Designing a minibinder for a clostridial GNAT acetyltransferase

Let's start with a phenylalanine on one of the target's strands, which meets the binder's tail with both its ring and its backbone. It belongs to a GNAT family acetyltransferase from Clostridia, and our binder has 63 residues. Every structure and outcome here is computed, and no affinity has been measured.

Here is the target, possibly one domain of the full protein: MGNEKKLEKEIVFEDYNKSHSEKLFDIIRKTWNYDQFASPKIARKLSVIFLYSCLAQQTFTKVALIDNVPVGVIMARNKSKERSNIKYKLKQFMAILSLLIHKEGRQTSKIFKGVSDTDAILLNEANRDYSGELVFFAVDSDCRGMGLGQKLFSKAKEYMKSDGMNDFYLFTDTTCNFGFYEHNGMIRRGEKREKVEVDGQIADMKFFIYDFNL

And here is the starting binder: MTKKELALLIELLIFMFIKNVSIYEVIIYFELAEKGDKDAYEKYKKYAKENPSEDAWRFYHRV

Modelled complex:
Amino acid sequence: MGNEKKLEKEIVFEDYNKSHSEKLFDIIRKTWNYDQFASPKIARKLSVIFLYSCLAQQTFTKVALIDNVPVGVIMARNKSKERSNIKYKLKQFMAILSLLIHKEGRQTSKIFKGVSDTDAILLNEANRDYSGELVFFAVDSDCRGMGLGQKLFSKAKEYMKSDGMNDFYLFTDTTCNFGFYEHNGMIRRGEKREKVEVDGQIADMKFFIYDFNL
Amino acid sequence: MTKKELALLIELLIFMFIKNVSIYEVIIYFELAEKGDKDAYEKYKKYAKENPSEDAWRFYHRV
Repeated sequence: MGNEKKLEKEIVFEDYNKSHSEKLFDIIRKTWNYDQFASPKIARKLSVIFLYSCLAQQTFTKVALIDNVPVGVIMARNKSKERSNIKYKLKQFMAILSLLIHKEGRQTSKIFKGVSDTDAILLNEANRDYSGELVFFAVDSDCRGMGLGQKLFSKAKEYMKSDGMNDFYLFTDTTCNFGFYEHNGMIRRGEKREKVEVDGQIADMKFFIYDFNL
Repeated sequence: MTKKELALLIELLIFMFIKNVSIYEVIIYFELAEKGDKDAYEKYKKYAKENPSEDAWRFYHRV
């Protein structure tokens, strides 16, 4: 089935606000396939944690909307800027607590420990003092083929350059559209192969760090 | 979850907040306590003091 475009529909770009949150949870949950390894309740809790974790770190957010409905989002952070994100840190704390009181939540969260450790190794081995990071980037799968990814990515790069950053990095892996970053001139600085266990099955994955000089 | 277990989980999360330790360590040490390790909280606090993290609030970010 080809992508159904909303031809002639206007794409509006906004900063994040609360009215976006429910749809962003759905986009996160779908994009990261949480339902493949978590019950619906846990999958939603994971999406809530993900959003507030990103919001607690970001210094720039743009949400793409069509007919007032979020269809894509990008977040970046300037690592040299002090953040007054106590609101999102508290929301993240509550969401994490809500997840971890459930045994399934604790078990499911362990999947991400290996990824987190791998990302830290990749960053350390890249041996660079990066100015910025691309923290979150997703487009609703139902809206592919509209150039939304490129438009959001360009806005994030424009922000990072205008905010005085010299470079940025991101983490991705073989379950993501990492080719997009290569087509946009980003350089793979490192990779690690890891075996990730999900539902008693082992997936052989590669984890990447990419960077870009602004 | 028992009241005692919930209280411990909250204490570990508050300590994570204060000391900027990875959320995944909260899970590890909470499960040690569930298995009967009465020193789990002290072990966690020791680990946290020895291993500070700038990105402790980071649960999982991916692009």

That phenylalanine is the target's Phe171, and the binder's last residue, Val63, pairs with its backbone. Binder helix 1 lies along the target's Phe93, Leu97, Leu100 and Ile101, while helix 2 reaches Arg106, Lys110 and Lys113. Each round makes substitutions in the best design so far, which we call the template.

1. Once Glu25Asp is in the sequence, predicted affinity is about unchanged. Glu25, on binder helix 2, forms a salt bridge with the target's Lys113, while the shorter aspartate finds no lasting partner. That bridge seems to be worth little, as is common for exposed charge pairs. We keep the starting design.

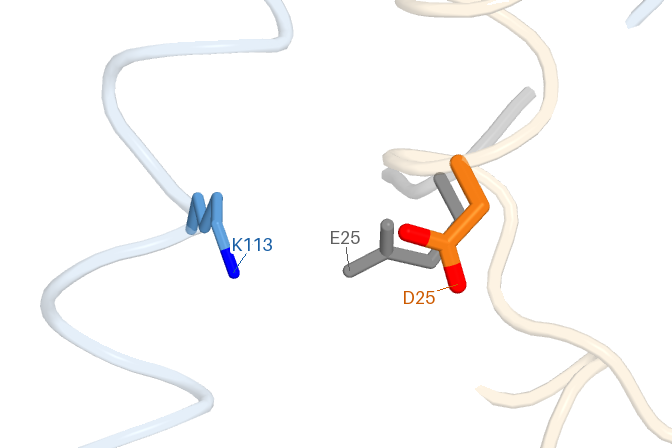
Glu25Asp beside the target's Lys113, with the old side chain gray, the new one orange and target residues blue. Dashes in these pictures mark polar contacts in a single prediction; some don't hold up in repeat predictions, and the text doesn't count them.

2. Met1Phe is predicted to leave the binder holding the target less tightly. Both side chains touch the target's Ile101 from the binder's N-terminus, and far away, binder Tyr60 loses the target's Val115. A flexible methionine may fit better than a rigid ring, though the contacts do not settle it. Met1 stays.

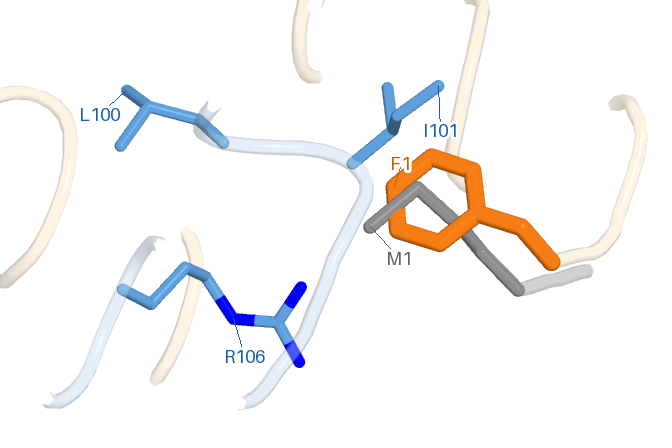
Met1Phe with the target's Leu100, Ile101 and Arg106.

3. Swapped into the template, Tyr60Phe boosts predicted binding. In the binder's tail, Tyr60 lies against the target's Phe50, Phe112 and Val115. Phe60 keeps only Phe50, and binder Arg62 loses the target's Cys176, so added contact cannot explain the gain. Perhaps this greasy pocket prefers a ring with no hydroxyl to bury. The variant becomes our template.

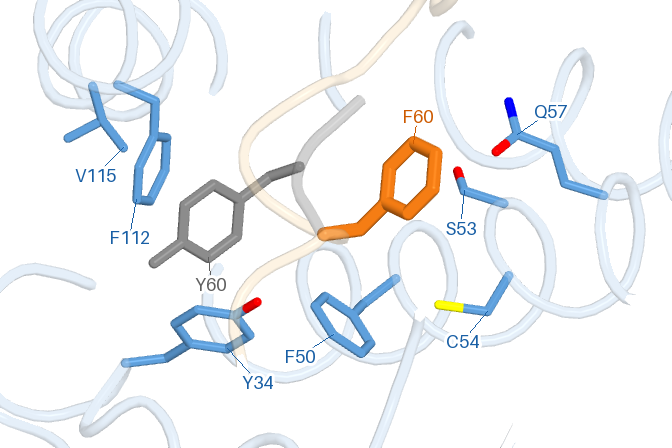
Tyr60Phe among target residues including Phe50, Phe112 and Val115.

4. The Phe30Asp variant binds far worse, according to the prediction. Phe30, on binder helix 2, rests against the target's Arg106. You might expect aspartate to pair with that arginine, but it makes no stable contact, and binder Arg62 also stops leaning on the target's Phe171 and Thr172. A broad ring apparently serves better here than a short acid, and we keep it.

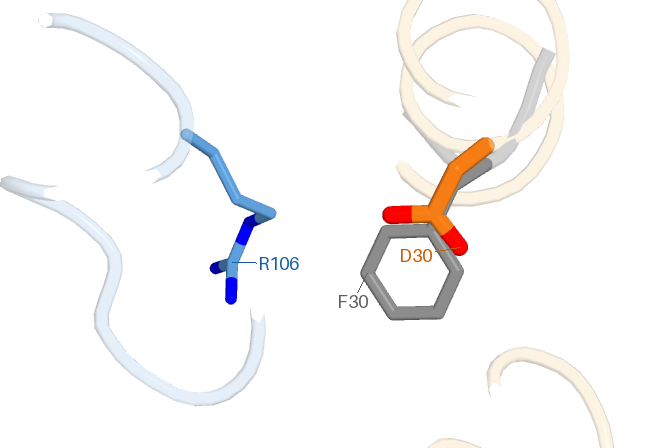
Phe30Asp with the target's Arg106.

5. With Leu13Ala/Tyr24Gln in the sequence, expected affinity is much lower. On binder helix 1, Leu13 spans the target's Phe93, Ile96 and Leu97, whereas alanine reaches only Phe93. On helix 2, Tyr24 lies along the target's Lys110 and Lys113, and glutamine retains only Lys113. Both substitutions remove nonpolar surface, so we cannot divide the blame. Neither is kept.

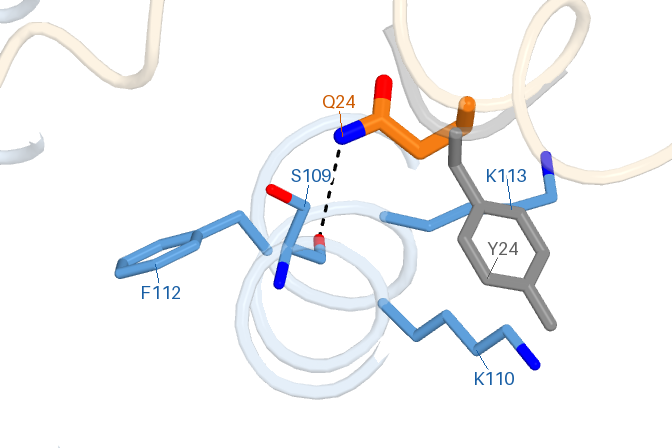
Tyr24Gln with the target's Ser109, Lys110, Phe112 and Lys113.

6. Trp57Tyr/Phe60Tyr probably leaves the binder holding on just as tightly in the model. In the tail, Trp57 only grazes the target's Ser53, while Tyr57 makes a backbone hydrogen bond to the target's Gln92. Tyr60 adds the target's Phe112 to Phe50. Given round 3, Tyr57 may offset a cost at position 60, but it is never tested alone. The template stands.

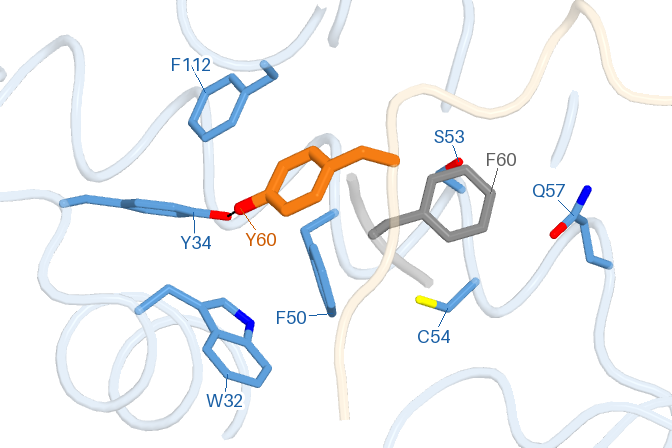
Phe60Tyr among target residues including Trp32, Phe50 and Phe112.

7. Placed in the template, Phe17Ile severely impairs predicted binding. Phe17, on binder helix 1, reaches the target's Gln92, Phe93 and Ile96, and isoleucine holds none of them. Since both side chains are hydrophobic, the likely difference is the ring's reach and flat shape. Phe17 remains.

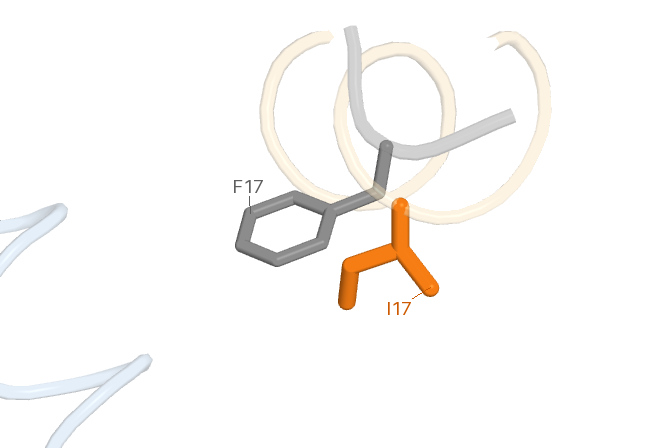
Phe17Ile, with the old binder laid onto the new pose and no target residue near enough to draw.

8. The Leu9Gln/Glu31Asp variant is predicted to bind far worse. In the template, Leu9 of helix 1 nestles among the target's Leu97, Leu100 and Ile101, and Glu31 of helix 2 forms a salt bridge with the target's Lys110. The variant cannot be placed reliably, so we have no new contacts to read. A polar amide in a greasy patch and a shortened acid could each contribute. We drop both.

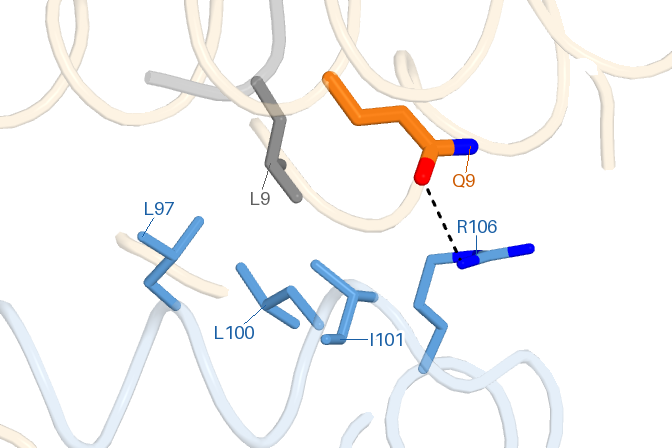
Leu9Gln with the target's Leu97, Leu100, Ile101 and Arg106.

9. Once Leu9Tyr/Ile23Leu is in place, computed affinity falls sharply. Tyr9 keeps the target's Leu100 but trades Leu97 and Ile101 for Arg106. On binder helix 2, Ile23 touches the target's Ile96 and Leu100, and leucine keeps only Ile96. The fit to this hydrophobic stretch seems to loosen, though either substitution could be responsible. The template is unchanged.

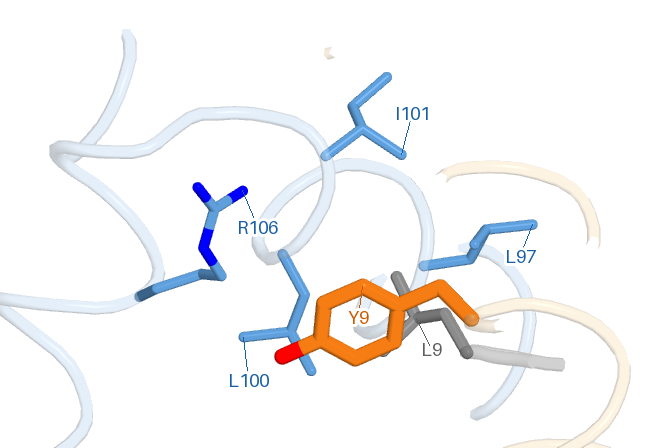
Leu9Tyr with the target's Leu97, Leu100, Ile101 and Arg106.

10. Ile14Phe/Phe60Tyr is expected to leave the binder less tightly bound. Ile14, on helix 1, sits against the target's Phe93, which the larger ring merely brushes. Tyr60 touches the target's Phe112 and Val115 as well as Phe50, but round 3 already favors phenylalanine there, so we cannot pin the loss on position 14. Neither goes forward.

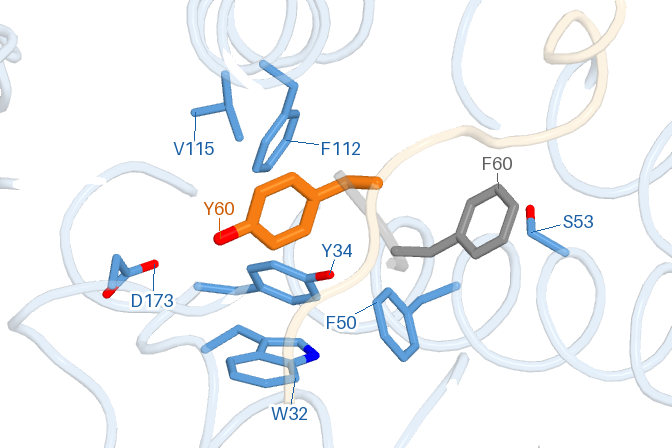
Phe60Tyr among target residues including Phe50, Phe112 and Val115.

11. Swapped into the template, Met1Gly weakens modelled binding. With no side chain, the binder's first residue lets go of the target's Ile101, and a new salt bridge from binder Glu31 to the target's Arg106 does not make up the difference. Together with round 2, this suggests a preference for a flexible nonpolar chain. We keep methionine.

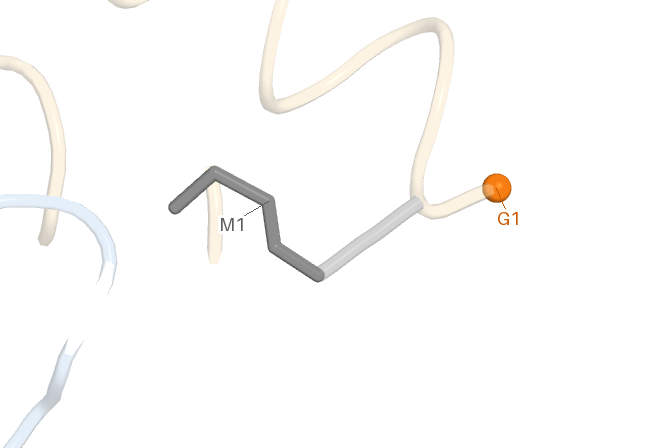
Met1Gly, with the old binder laid onto the new pose and no target residue within drawing range.

12. The Leu9Val variant binds much worse, as modelled. Valine is a carbon shorter, and it only skims the target's Leu97 and Leu100 while missing Ile101. This time position 9 changes alone, and hydrophobicity is evidently not enough without leucine's length. Leu9 stays.

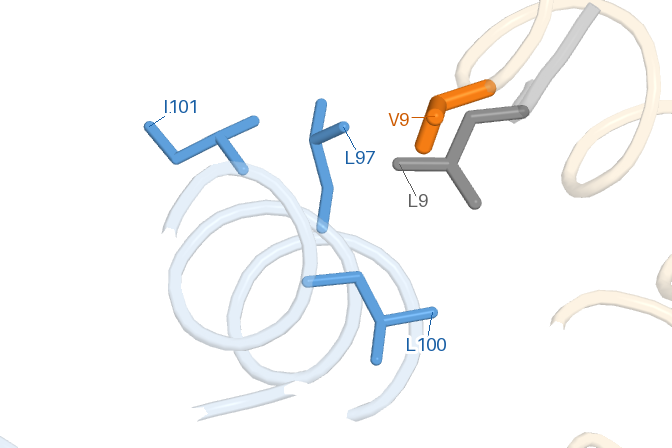
Leu9Val with the target's Leu97, Leu100 and Ile101.

13. Once Ala56Gly/His61Gln is in the tail, predicted affinity is higher. Neither residue at position 56 holds a contact with the target. His61 hydrogen-bonds to the target's Gln57, and Gln61 keeps that bond, adds one to Glu133 and touches Phe50. Binder Tyr24 and Arg58 gain hydrogen bonds to the target's Ser116 and Gln57, respectively. The flexible amide may suit this polar spot, but glycine could also help the tail settle, so the pair shares the credit. This is our new template.

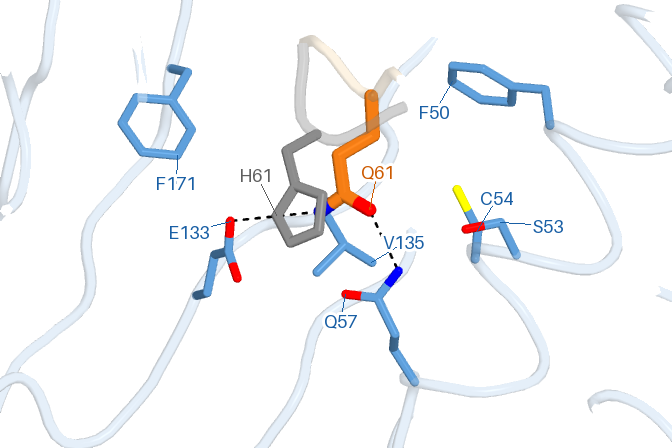
His61Gln among target residues including Phe50, Gln57 and Glu133.

14. Leu13Glu is predicted to leave the binder holding on far less tightly. Glutamate still touches the target's Phe93 and Leu97 but loses Ile96, and binder Phe59 gives up its backbone hydrogen bond to the target's Ser53. The likely cost is a charge pressed against a nonpolar surface. We retain leucine.

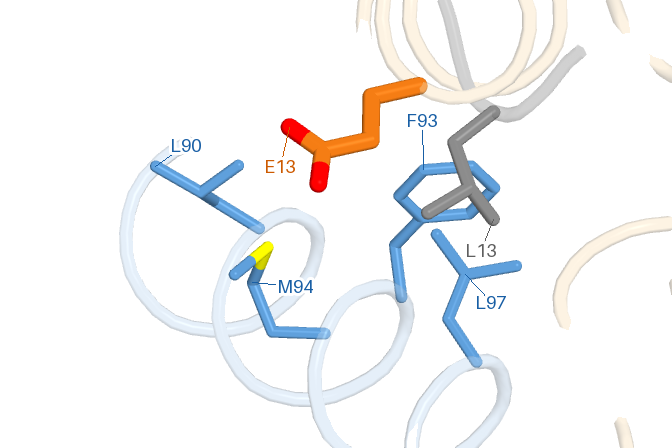
Leu13Glu near the target's Leu90, Phe93, Met94 and Leu97, with the old binder laid onto the new pose.

15. Introduced into the template, Tyr24Asp greatly impairs computed binding. Tyr24 lies against the target's Phe112, Lys113 and Ser116 and hydrogen-bonds to that serine. Aspartate keeps only Lys113, now with a salt bridge. Binder helix 1 also appears to slide, as Met1 loses the target's Ile101 and Leu9 loses Leu97 and Leu100. A charge pair seems a poor exchange for the ring, so Tyr24 stays.

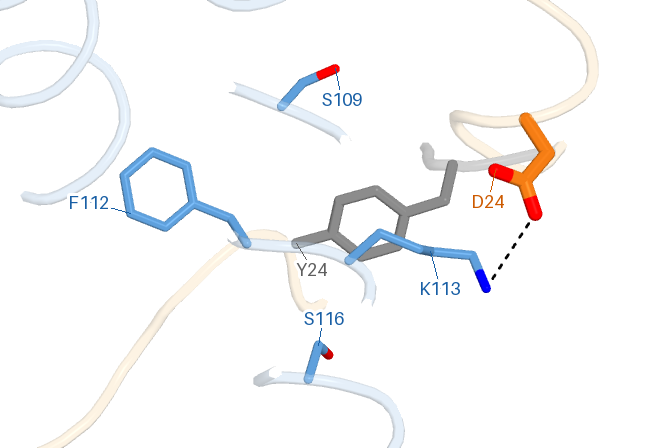
Tyr24Asp with the target's Ser109, Phe112, Lys113 and Ser116.

16. The Tyr44Phe variant is expected to bind about equally well. Position 44 is on binder helix 3, where neither ring has a lasting target contact, so the hydroxyl probably matters little to the interface. Binder Tyr24 and Ile27 pick up the target's Ser109 and Arg106, respectively, with no clear benefit. The template stands.

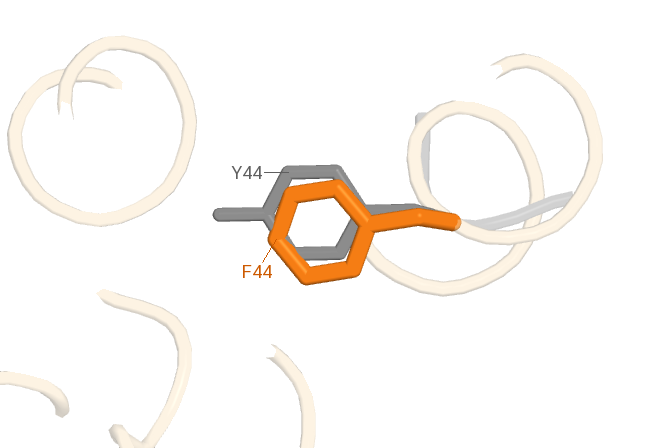
Tyr44Phe, with no target residue close enough to show.

17. With Glu11Leu/Leu13Glu in the sequence, predicted affinity is far lower. Binder Glu11 has no regular partner, but Leu11 meets the target's Phe93 and Leu97, while Glu13 loses the whole patch that Leu13 covers. Met1 and Leu9 lose contacts too, as if helix 1 turns to present its new leucine. That does not rescue the glutamate from round 14, and we keep neither.

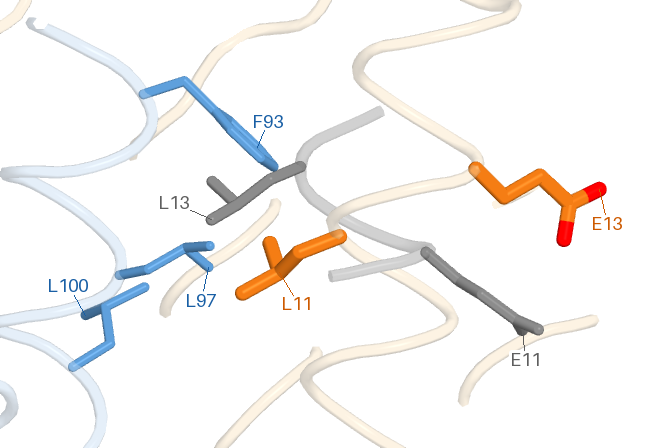
Glu11Leu/Leu13Glu near the target's Phe93, Leu97 and Leu100, with the old binder laid onto the new pose.

So the best design is the template from round 13, carrying Ala56Gly/Tyr60Phe/His61Gln. It is predicted to bind far better than the start, with a confidently modelled interface.

Here is its sequence: MTKKELALLIELLIFMFIKNVSIYEVIIYFELAEKGDKDAYEKYKKYAKENPSEDGWRFFQRV

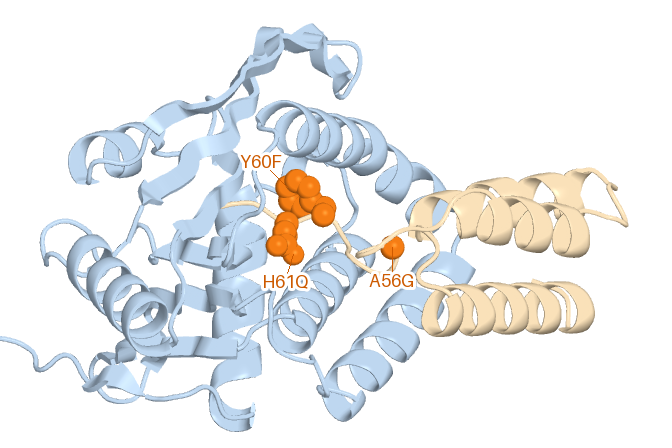
The final complex, with the target pale blue, the binder pale orange and the side chains that differ from the start as orange spheres.

What, then, does this target want? Along its hydrophobic stretch from Phe93 to Ile101, the predictions favor leucines at binder positions 9 and 13, an aromatic ring at 17 and methionine at 1. On helix 2 they favor Tyr24 against the target's Phe112, Lys113 and Ser116, and Phe30 against its Arg106.

In the tail, they favor Phe60, which in the final model sits among the target's Trp32, Phe50, Phe112 and Val115, along with Gly56 and Gln61 as a pair. Binder Arg62 forms salt bridges with the target's Asp119 and Asp173, and Val63 pairs with its Phe171, though neither binder position is varied here.

The predictions argue against shortening the helices' hydrophobic contacts, putting a charge at position 13, or trading the rings at 24 and 30 for aspartate, even beside a positive target residue. Positions 25 and 44 tolerate the conservative substitutions tried.